Target, GntR family transcriptional regulator from Actinomycetes: MLFRVDVAAAEPLADQIAAQVRGGIMRGELAAGERLPAARELADVLDVNLHTVLRAYARLRDEDLIELRRGRGAVVRGDADAARLRLAELAREFVREARRQGLGETEMLEIVREARP

Starting binder, a nanobody numbered sequentially along the chain: QVQLQESGGGSVQAGGSLRLSCVASGSTSRINVMDWYRQAPGKQRELVAGILSDGITSYGDFVKGRFTISRDNAKNTVYLQMDSLKPEDTAVYYCAAEVRISAYGYARYWGHGTQVTVSS

Here is the predicted structure of the unmutated complex.
């Protein structure tokens, strides 16, 4: 899997890196047990601060998508759930758009309820 | 919600040492990264050091081995040991935390800052 960043984009670099890993897992490009690049290697390749890559990896660990351990690097978890990950990404997109439109939580929940068949 | 309180700032002569502390309180169980930043007058805030909840550390390029970040999980405290201080290290030092506030989102919290002044 190849990583890239757009330093001119509004999206923070750590968010860009984390999104690419989530996308790779969702599309099956990153399999359970697969190693991600060591954080320092990725930081060097992307010409970004090590801290940026570590923040991205920390988010992915907290989301139960990878294991992040000193000396072992970053490994895609065997229980990473691509279907649940897709739902999480759709929810993030929905909330971001709803907030852009000024909607509150109650209206967001009603929209979801109304989307039921 | 996380509150951050810095301490340990002050004035020292060049070549001296200071140890900064940052105590986190509130909903601290979901902190995934704690950092030190600094801001000198007229400059942008810049990363000094960061530490993940599992202890992995990183440093800004200017540190060059002079500073060490560490943590005491029992006290919810992160430290910055600053050695071989230089006048250019003069700045307000801020503690920051990244917190997972939901299954889908993160927030960043900042302390009020502590002044470090290094004289020639």

Every structure and binding effect described here is a computational prediction; none has been measured in a laboratory.

### Variant 1: T57I, E98N

It is T57I and E98N that are being evaluated, and the resulting binder is predicted to be a much looser binder of the target than the parent, here the starting design. The parent stands. In it, T57 (CDR2) only grazes the target's L54, whereas E98 (CDR3) forms salt bridges with the target's R55 and R59. The variant has no reliable modelled placement on the target, so its new contacts cannot be read. N98 is neutral, and losing the charge that pairs with two arginines is a likely contributor, though the effect of T57I is not separated.

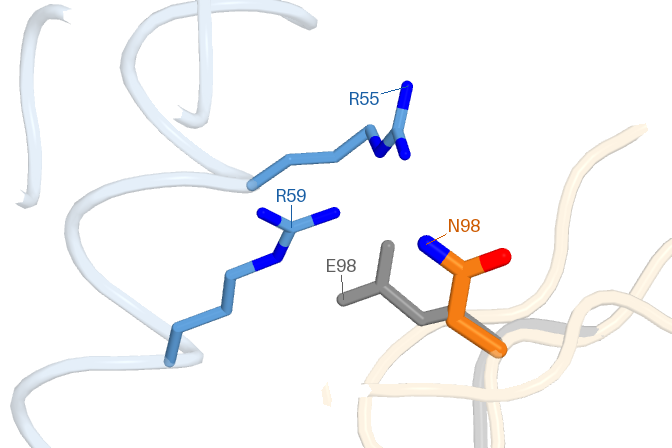
Close-up of E98N laid onto the earlier design's pose, with the old side chain gray, the new one orange, and the target's R55 and R59 blue. In every panel, a dashed line is a polar contact in that particular model; the description keeps to bonds found in a majority of the models.

### Variant 2: T57A, E98D

Here's what T57A and E98D do to this binder: they are predicted to leave affinity about unchanged. The starting design remains the parent. In CDR2, A57 loses the faint touch on the target's L54. In CDR3, D98 keeps a salt bridge with the target's R59 and rests against R55, where E98 had salt bridges with both. Elsewhere, the binder's Y104 no longer lies against the target's R92. Aspartate is shorter than glutamate but still negative, which probably explains why the arginine contacts largely survive.

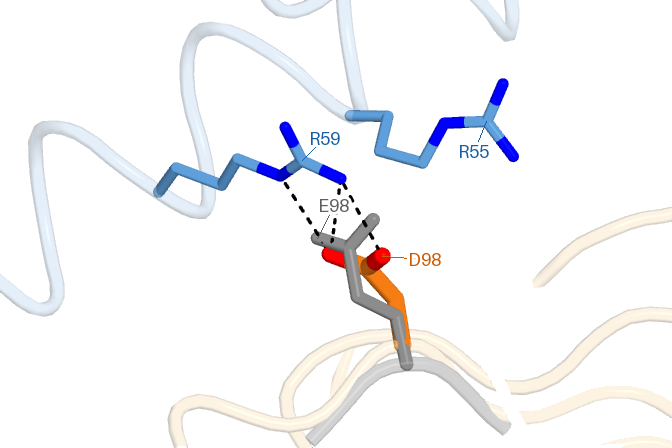
Close-up of E98D, with the target's R55 and R59.

### Variant 3: N32L, Y104L

Relative to the parent, the variant with N32L and Y104L is predicted to bind better, and it becomes the new parent. N32 (CDR1) has a hydrogen bond to the target's D62; L32 gives that up and instead lies against the target's A58, R59 and D62. At position 104 (CDR3), leucine keeps what tyrosine had: side-chain contact with the target's A88 and R92, and a backbone hydrogen bond to R92. The binder's R30 also gains a salt bridge with the target's D62, while its R100 loses contact with E63. The added nonpolar contact at position 32 may help, but the two substitutions are not tested apart.

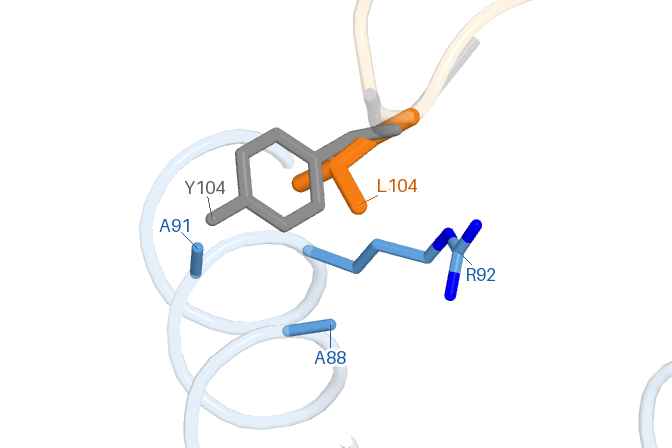
Close-up of Y104L, with the target's A88, A91 and R92.

### Variant 4: L32R, S58H

It is L32R and S58H that are being evaluated, and the resulting binder is predicted to be a much looser binder of the target than the parent, which is retained. In the parent, L32 (CDR1) covers the target's A58, R59 and D62, and S58 (CDR2) sits against L50 and H51 with a hydrogen bond to H51. The variant yields no dependable modelled pose. R32 would bring a positive charge close to the target's R59, and H58 is much bulkier than serine; either could contribute, and the pair does not show which matters more.

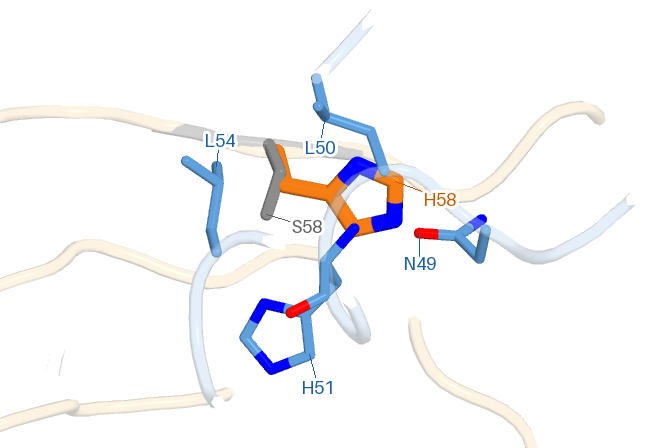
Close-up of S58H laid onto the earlier design's pose, with the target's N49, L50, H51 and L54.

### Variant 5: D54W, E98F

Here's what D54W and E98F do to this binder: they are predicted to lower affinity sharply. The parent is unchanged. D54 (CDR2) forms a salt bridge with the target's R61, and E98 (CDR3) forms salt bridges with R55 and R59. Both replacements are large, uncharged aromatics, and the modelled complex is too uncertain to show where they settle. The likely reason for the loss is that two negative side chains facing three target arginines disappear together.

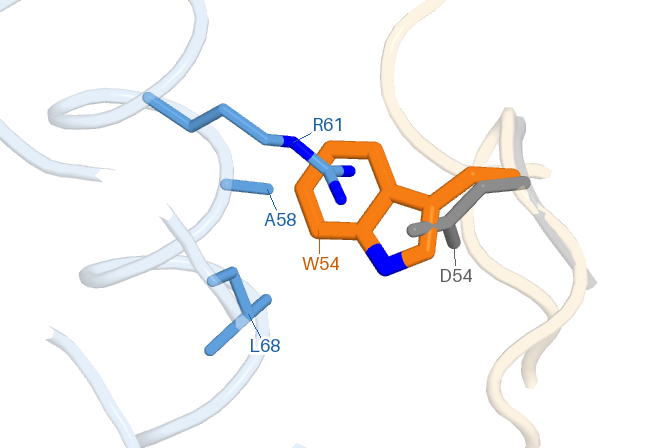
Close-up of D54W laid onto the earlier design's pose, with the target's A58, R61 and L68.

### Variant 6: E98T, Y106H

Relative to the parent, the variant with E98T and Y106H is predicted to bind far worse, and it is not carried forward. Both positions are in CDR3. E98 pairs with the target's R55 and R59; Y106 lies against R59, hydrogen-bonds to that residue's backbone, and hydrogen-bonds to E63. No trustworthy placement is predicted for the variant. T98 is neutral, like N98 and F98 before it, so the missing charge is again a plausible cause, with the share due to H106 unknown.

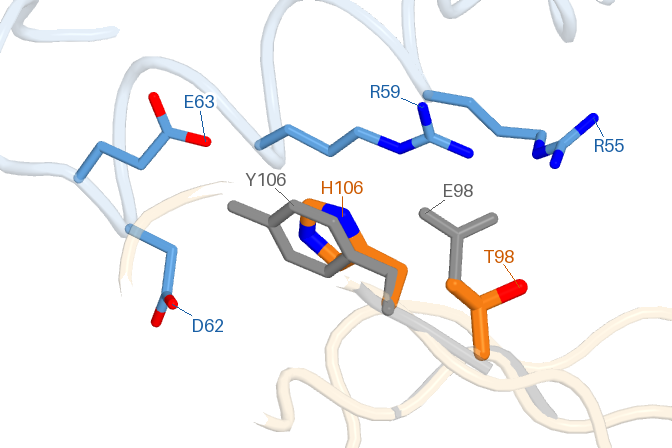
Close-up of Y106H and E98T laid onto the earlier design's pose, with the target's R55, R59, D62 and E63.

### Variant 7: D35E, T57A

It is D35E and T57A that are being evaluated, and the resulting binder is predicted to be a tighter binder of the target than the parent, whose place it takes. In CDR1, D35 has a hydrogen bond to the target's H51; E35 keeps that bond and adds side-chain contact with the same histidine. In CDR2, T57 grazes the target's L50 and L54, and A57 grazes only L54. The longer acidic side chain probably fills more space beside H51, although the contribution of T57A is not isolated.

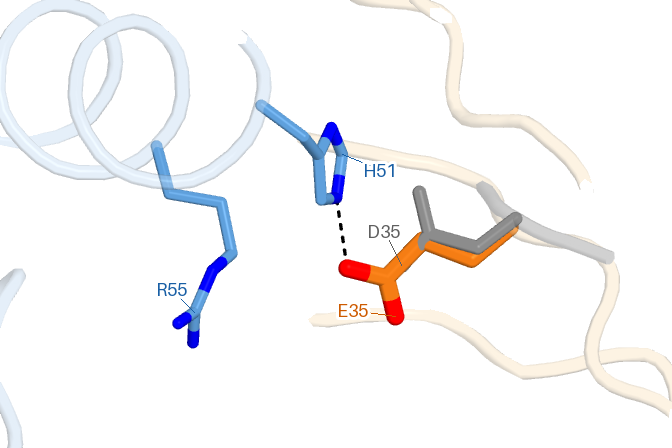
Close-up of D35E, with the target's H51 and R55.

### Variant 8: Y106E, R108Y

Here's what Y106E and R108Y do to this binder: they are predicted to lower affinity sharply. The parent stays in place. Y106 (CDR3) has hydrogen bonds to the target's E63 and the backbone of R59, and lies against both residues. E106 still touches R59 but loses those hydrogen bonds and puts a negative charge near the target's D15 and E63. That repulsion is the likeliest cost. R108 (CDR3) sits near the like-charged R55 of the target; Y108 removes the clash of charges and contacts R55, yet the pair still fares badly. The binder's L104 also loses contact with the target's A88.

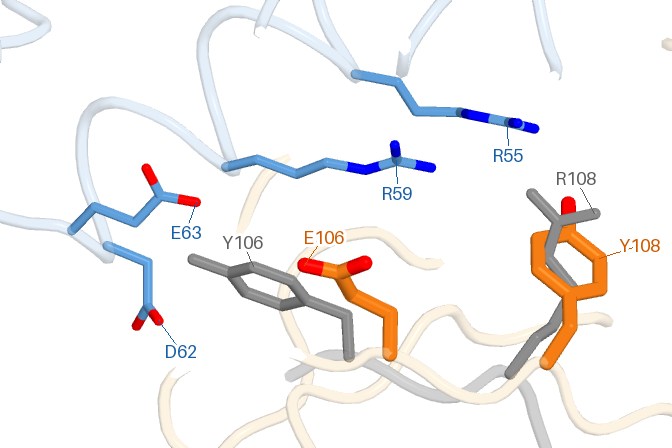
Close-up of Y106E and R108Y, with the target's R55, R59, D62 and E63.

### Variant 9: G55R, S58V

Relative to the parent, the variant with G55R and S58V is predicted to bind far worse, so the parent is kept. G55 (CDR2) makes a backbone hydrogen bond to the target's R70; the binder's new arginine there has no lasting contact with the target. V58 (CDR2) keeps contact with the target's L50 and H51 and adds L54, but loses the hydrogen bond that S58 makes to H51. The binder's I56 also pulls away from the target's L54 and R70. A positive side chain beside the target's R70 is probably unwelcome, though V58 may share the blame.

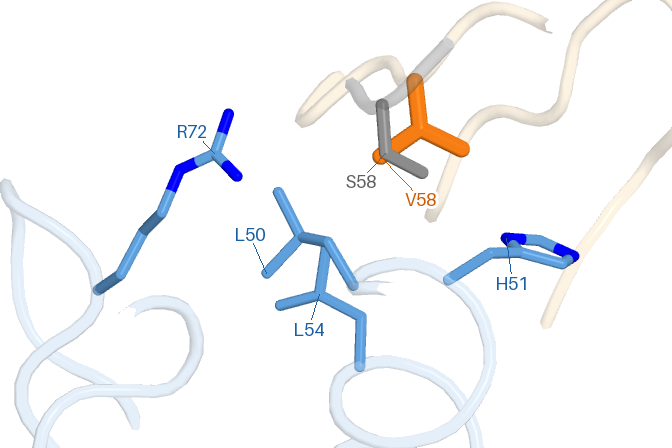
Close-up of S58V, with the target's L50, H51, L54 and R72.

### Variant 10: L52G, D54W

It is L52G and D54W that are being evaluated, and the resulting binder is predicted to be a much looser binder of the target than the parent, which holds its place. Both positions are in CDR2. L52 rests against the target's A58; D54 has a salt bridge with R61 and a backbone hydrogen bond to R70. The variant's position on the target is not modelled reliably. Glycine has no side chain to cover A58, and tryptophan has no charge for R61, so both changes plausibly cost affinity.

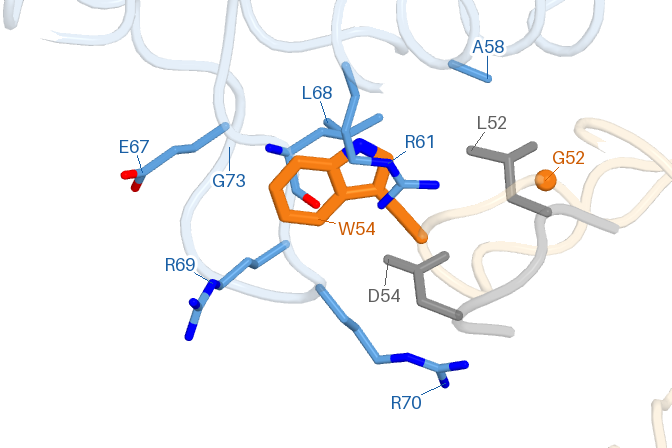
Close-up of D54W and L52G laid onto the earlier design's pose, with the target's A58, R61, E67, L68, R69, R70 and G73.

### Variant 11: G50S, S53A

Here's what G50S and S53A do to this binder: they are predicted to lower affinity sharply. The parent carries on. At the substituted CDR2 positions little changes: S50 skims the target's H51 just as G50 does, and A53 loses a slight touch on R61. The larger change is elsewhere. The binder's E35 loses all its contact with the target's H51, and S58 loses its hydrogen bond to the same residue. Serine's extra bulk at position 50 may disturb this region, but the contacts do not prove it.

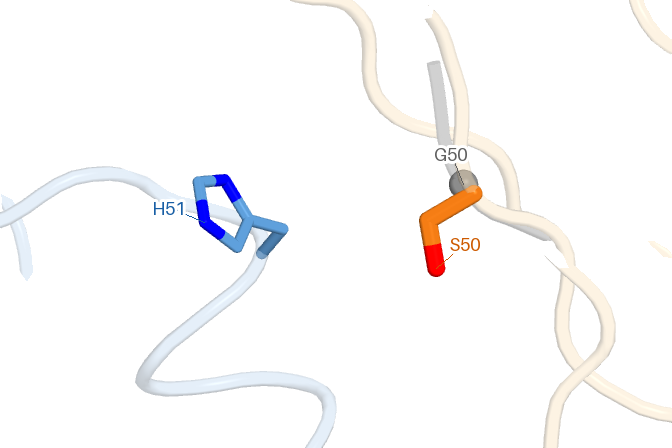
Close-up of G50S, with the target's H51.

### Variant 12: L32F, R100E

Relative to the parent, the variant with L32F and R100E is predicted to bind far worse, and the parent remains. L32 (CDR1) lies against the target's R59 and D62. R100 (CDR3) has a salt bridge with D62 and a hydrogen bond to its backbone. The modelled pose is not dependable. E100 reverses the charge facing the target's acidic D62, which probably accounts for much of the loss; whether F32 is harmful by itself cannot be told.

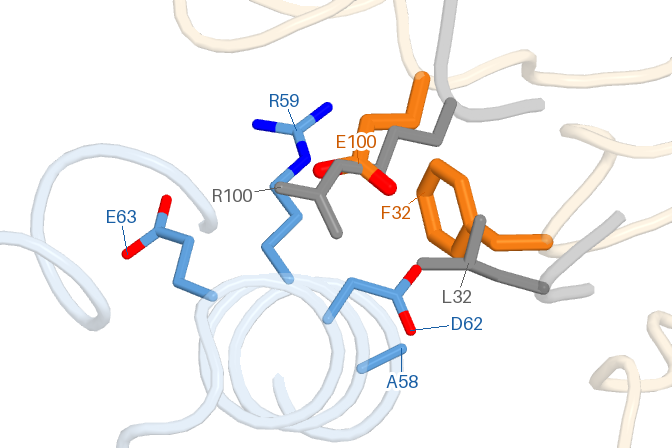
Close-up of L32F and R100E, with the target's A58, R59, D62 and E63.

### Variant 13: L32H, S58Q

It is L32H and S58Q that are being evaluated, and the resulting binder is predicted to be a much looser binder of the target than the parent, which is not replaced. L32 (CDR1) contacts the target's R59 and D62, while S58 (CDR2) contacts L50 and H51 and hydrogen-bonds to H51. The model finds no reliable placement for the variant. H32 is more polar than leucine and Q58 is larger than serine, so either position, or both, may be responsible.

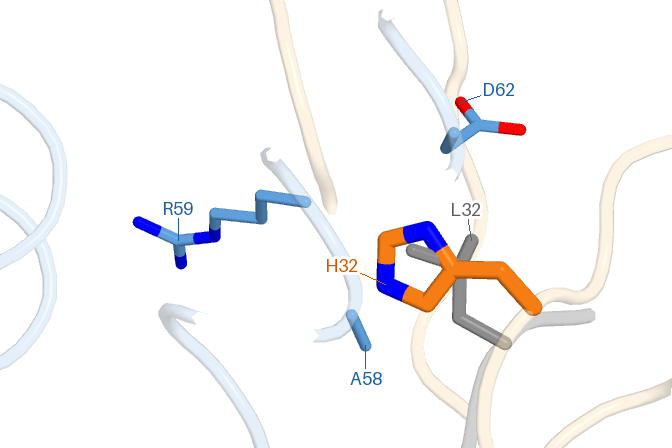
Close-up of L32H, with the target's A58, R59 and D62.

### Variant 14: L32M, R108Y

Here's what L32M and R108Y do to this binder: they are predicted to lower affinity sharply. The parent is retained. M32 (CDR1) keeps contact with the target's D62 but loses R59. Y108 (CDR3) replaces a like-charge neighbor of the target's R55 with a hydrogen bond to it. The binder's G55 loses its backbone hydrogen bond to the target's R70. These modest changes do not fully explain so large a drop, since methionine is nonpolar like leucine.

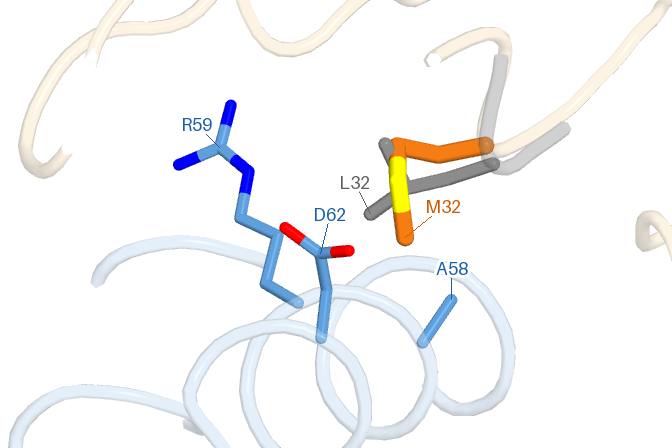
Close-up of L32M, with the target's A58, R59 and D62.

### Variant 15: E35I, S53D

Relative to the parent, the variant with E35I and S53D is predicted to bind worse, and it is set aside. I35 (CDR1) still lies against the target's H51 but cannot keep the hydrogen bond that E35 makes there. D53 (CDR2) gains a salt bridge with the target's R61, where S53 has only a glancing touch. The new charge pair evidently does not compensate in the prediction; losing the polar, acidic group at position 35 is the probable reason.

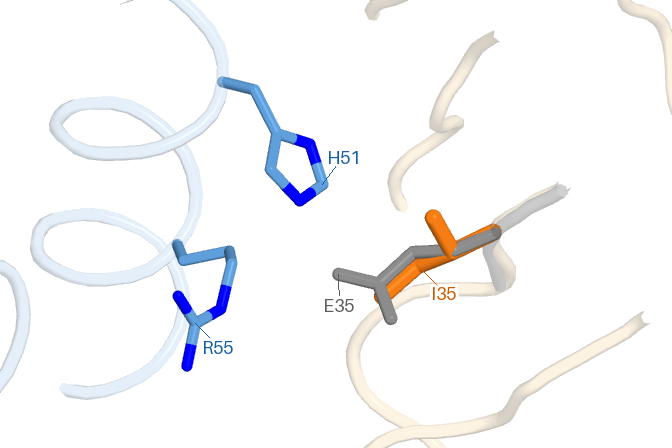
Close-up of E35I, with the target's H51 and R55.

### Variant 16: S102G, G105S

It is S102G and G105S that are being evaluated, and the resulting binder is predicted to be a tighter binder of the target than the parent, so it is carried forward. Neither CDR3 position has a steady target contact before or after. The gains lie nearby: the binder's L104 reaches the target's R22 and E63, and its R100 now contacts E63. The swap may let the loop settle differently, but the contacts do not establish how, or which substitution matters.

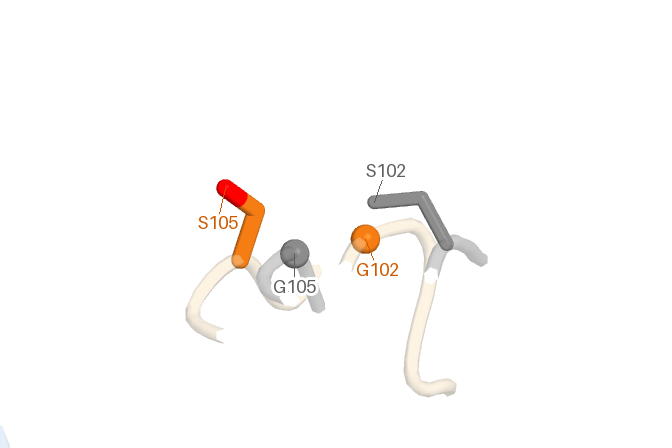
Close-up of G105S and S102G, with no target residue close enough to be drawn.

### The overall best

The last variant is the best design overall, and is predicted to bind far better than the starting design. It carries N32L, D35E, T57A, S102G, Y104L and G105S.

Final binder: QVQLQESGGGSVQAGGSLRLSCVASGSTSRILVMEWYRQAPGKQRELVAGILSDGIASYGDFVKGRFTISRDNAKNTVYLQMDSLKPEDTAVYYCAAEVRIGALSYARYWGHGTQVTVSS

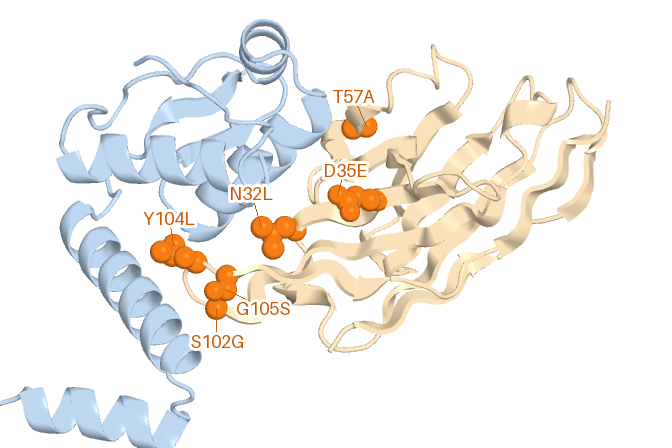
The whole final complex, with the target pale blue, the binder pale orange, and the side chains that differ from the start shown as orange spheres.

### What this target wants from a binder

The predictions favor a binder that answers the target's many arginines with acidic side chains. Position 98 is the clearest case: glutamate and aspartate hold up, while every variant with a neutral residue there falls sharply, always alongside a second substitution. D54, facing the target's R61, fits the same pattern; tryptophan there appears in two failing pairs. At position 35, glutamate is favored beside the target's H51, and isoleucine looks weaker.

The target's acidic patch, D62 and E63, calls for the opposite. R100 suits it, and glutamate at 100 or 106 is best avoided. Y106 serves both R59 and E63, and neither replacement tried there does well.

Leucine is favored at 32 and 104, and L52 and I56 add nonpolar contact. At 32, arginine, phenylalanine, histidine and methionine all appear in losing pairs, so leucine is the safe choice even though its advantage over methionine is unexplained. Position 58 favors small, polar serine, which hydrogen-bonds to H51; histidine, glutamine and valine all come with large losses. Glycine looks worth keeping at 50 and 55.

Finally, residues without target contact can still matter, as 102 and 105 suggest. Because the substitutions were tested in pairs, most of these single-position lessons remain tentative.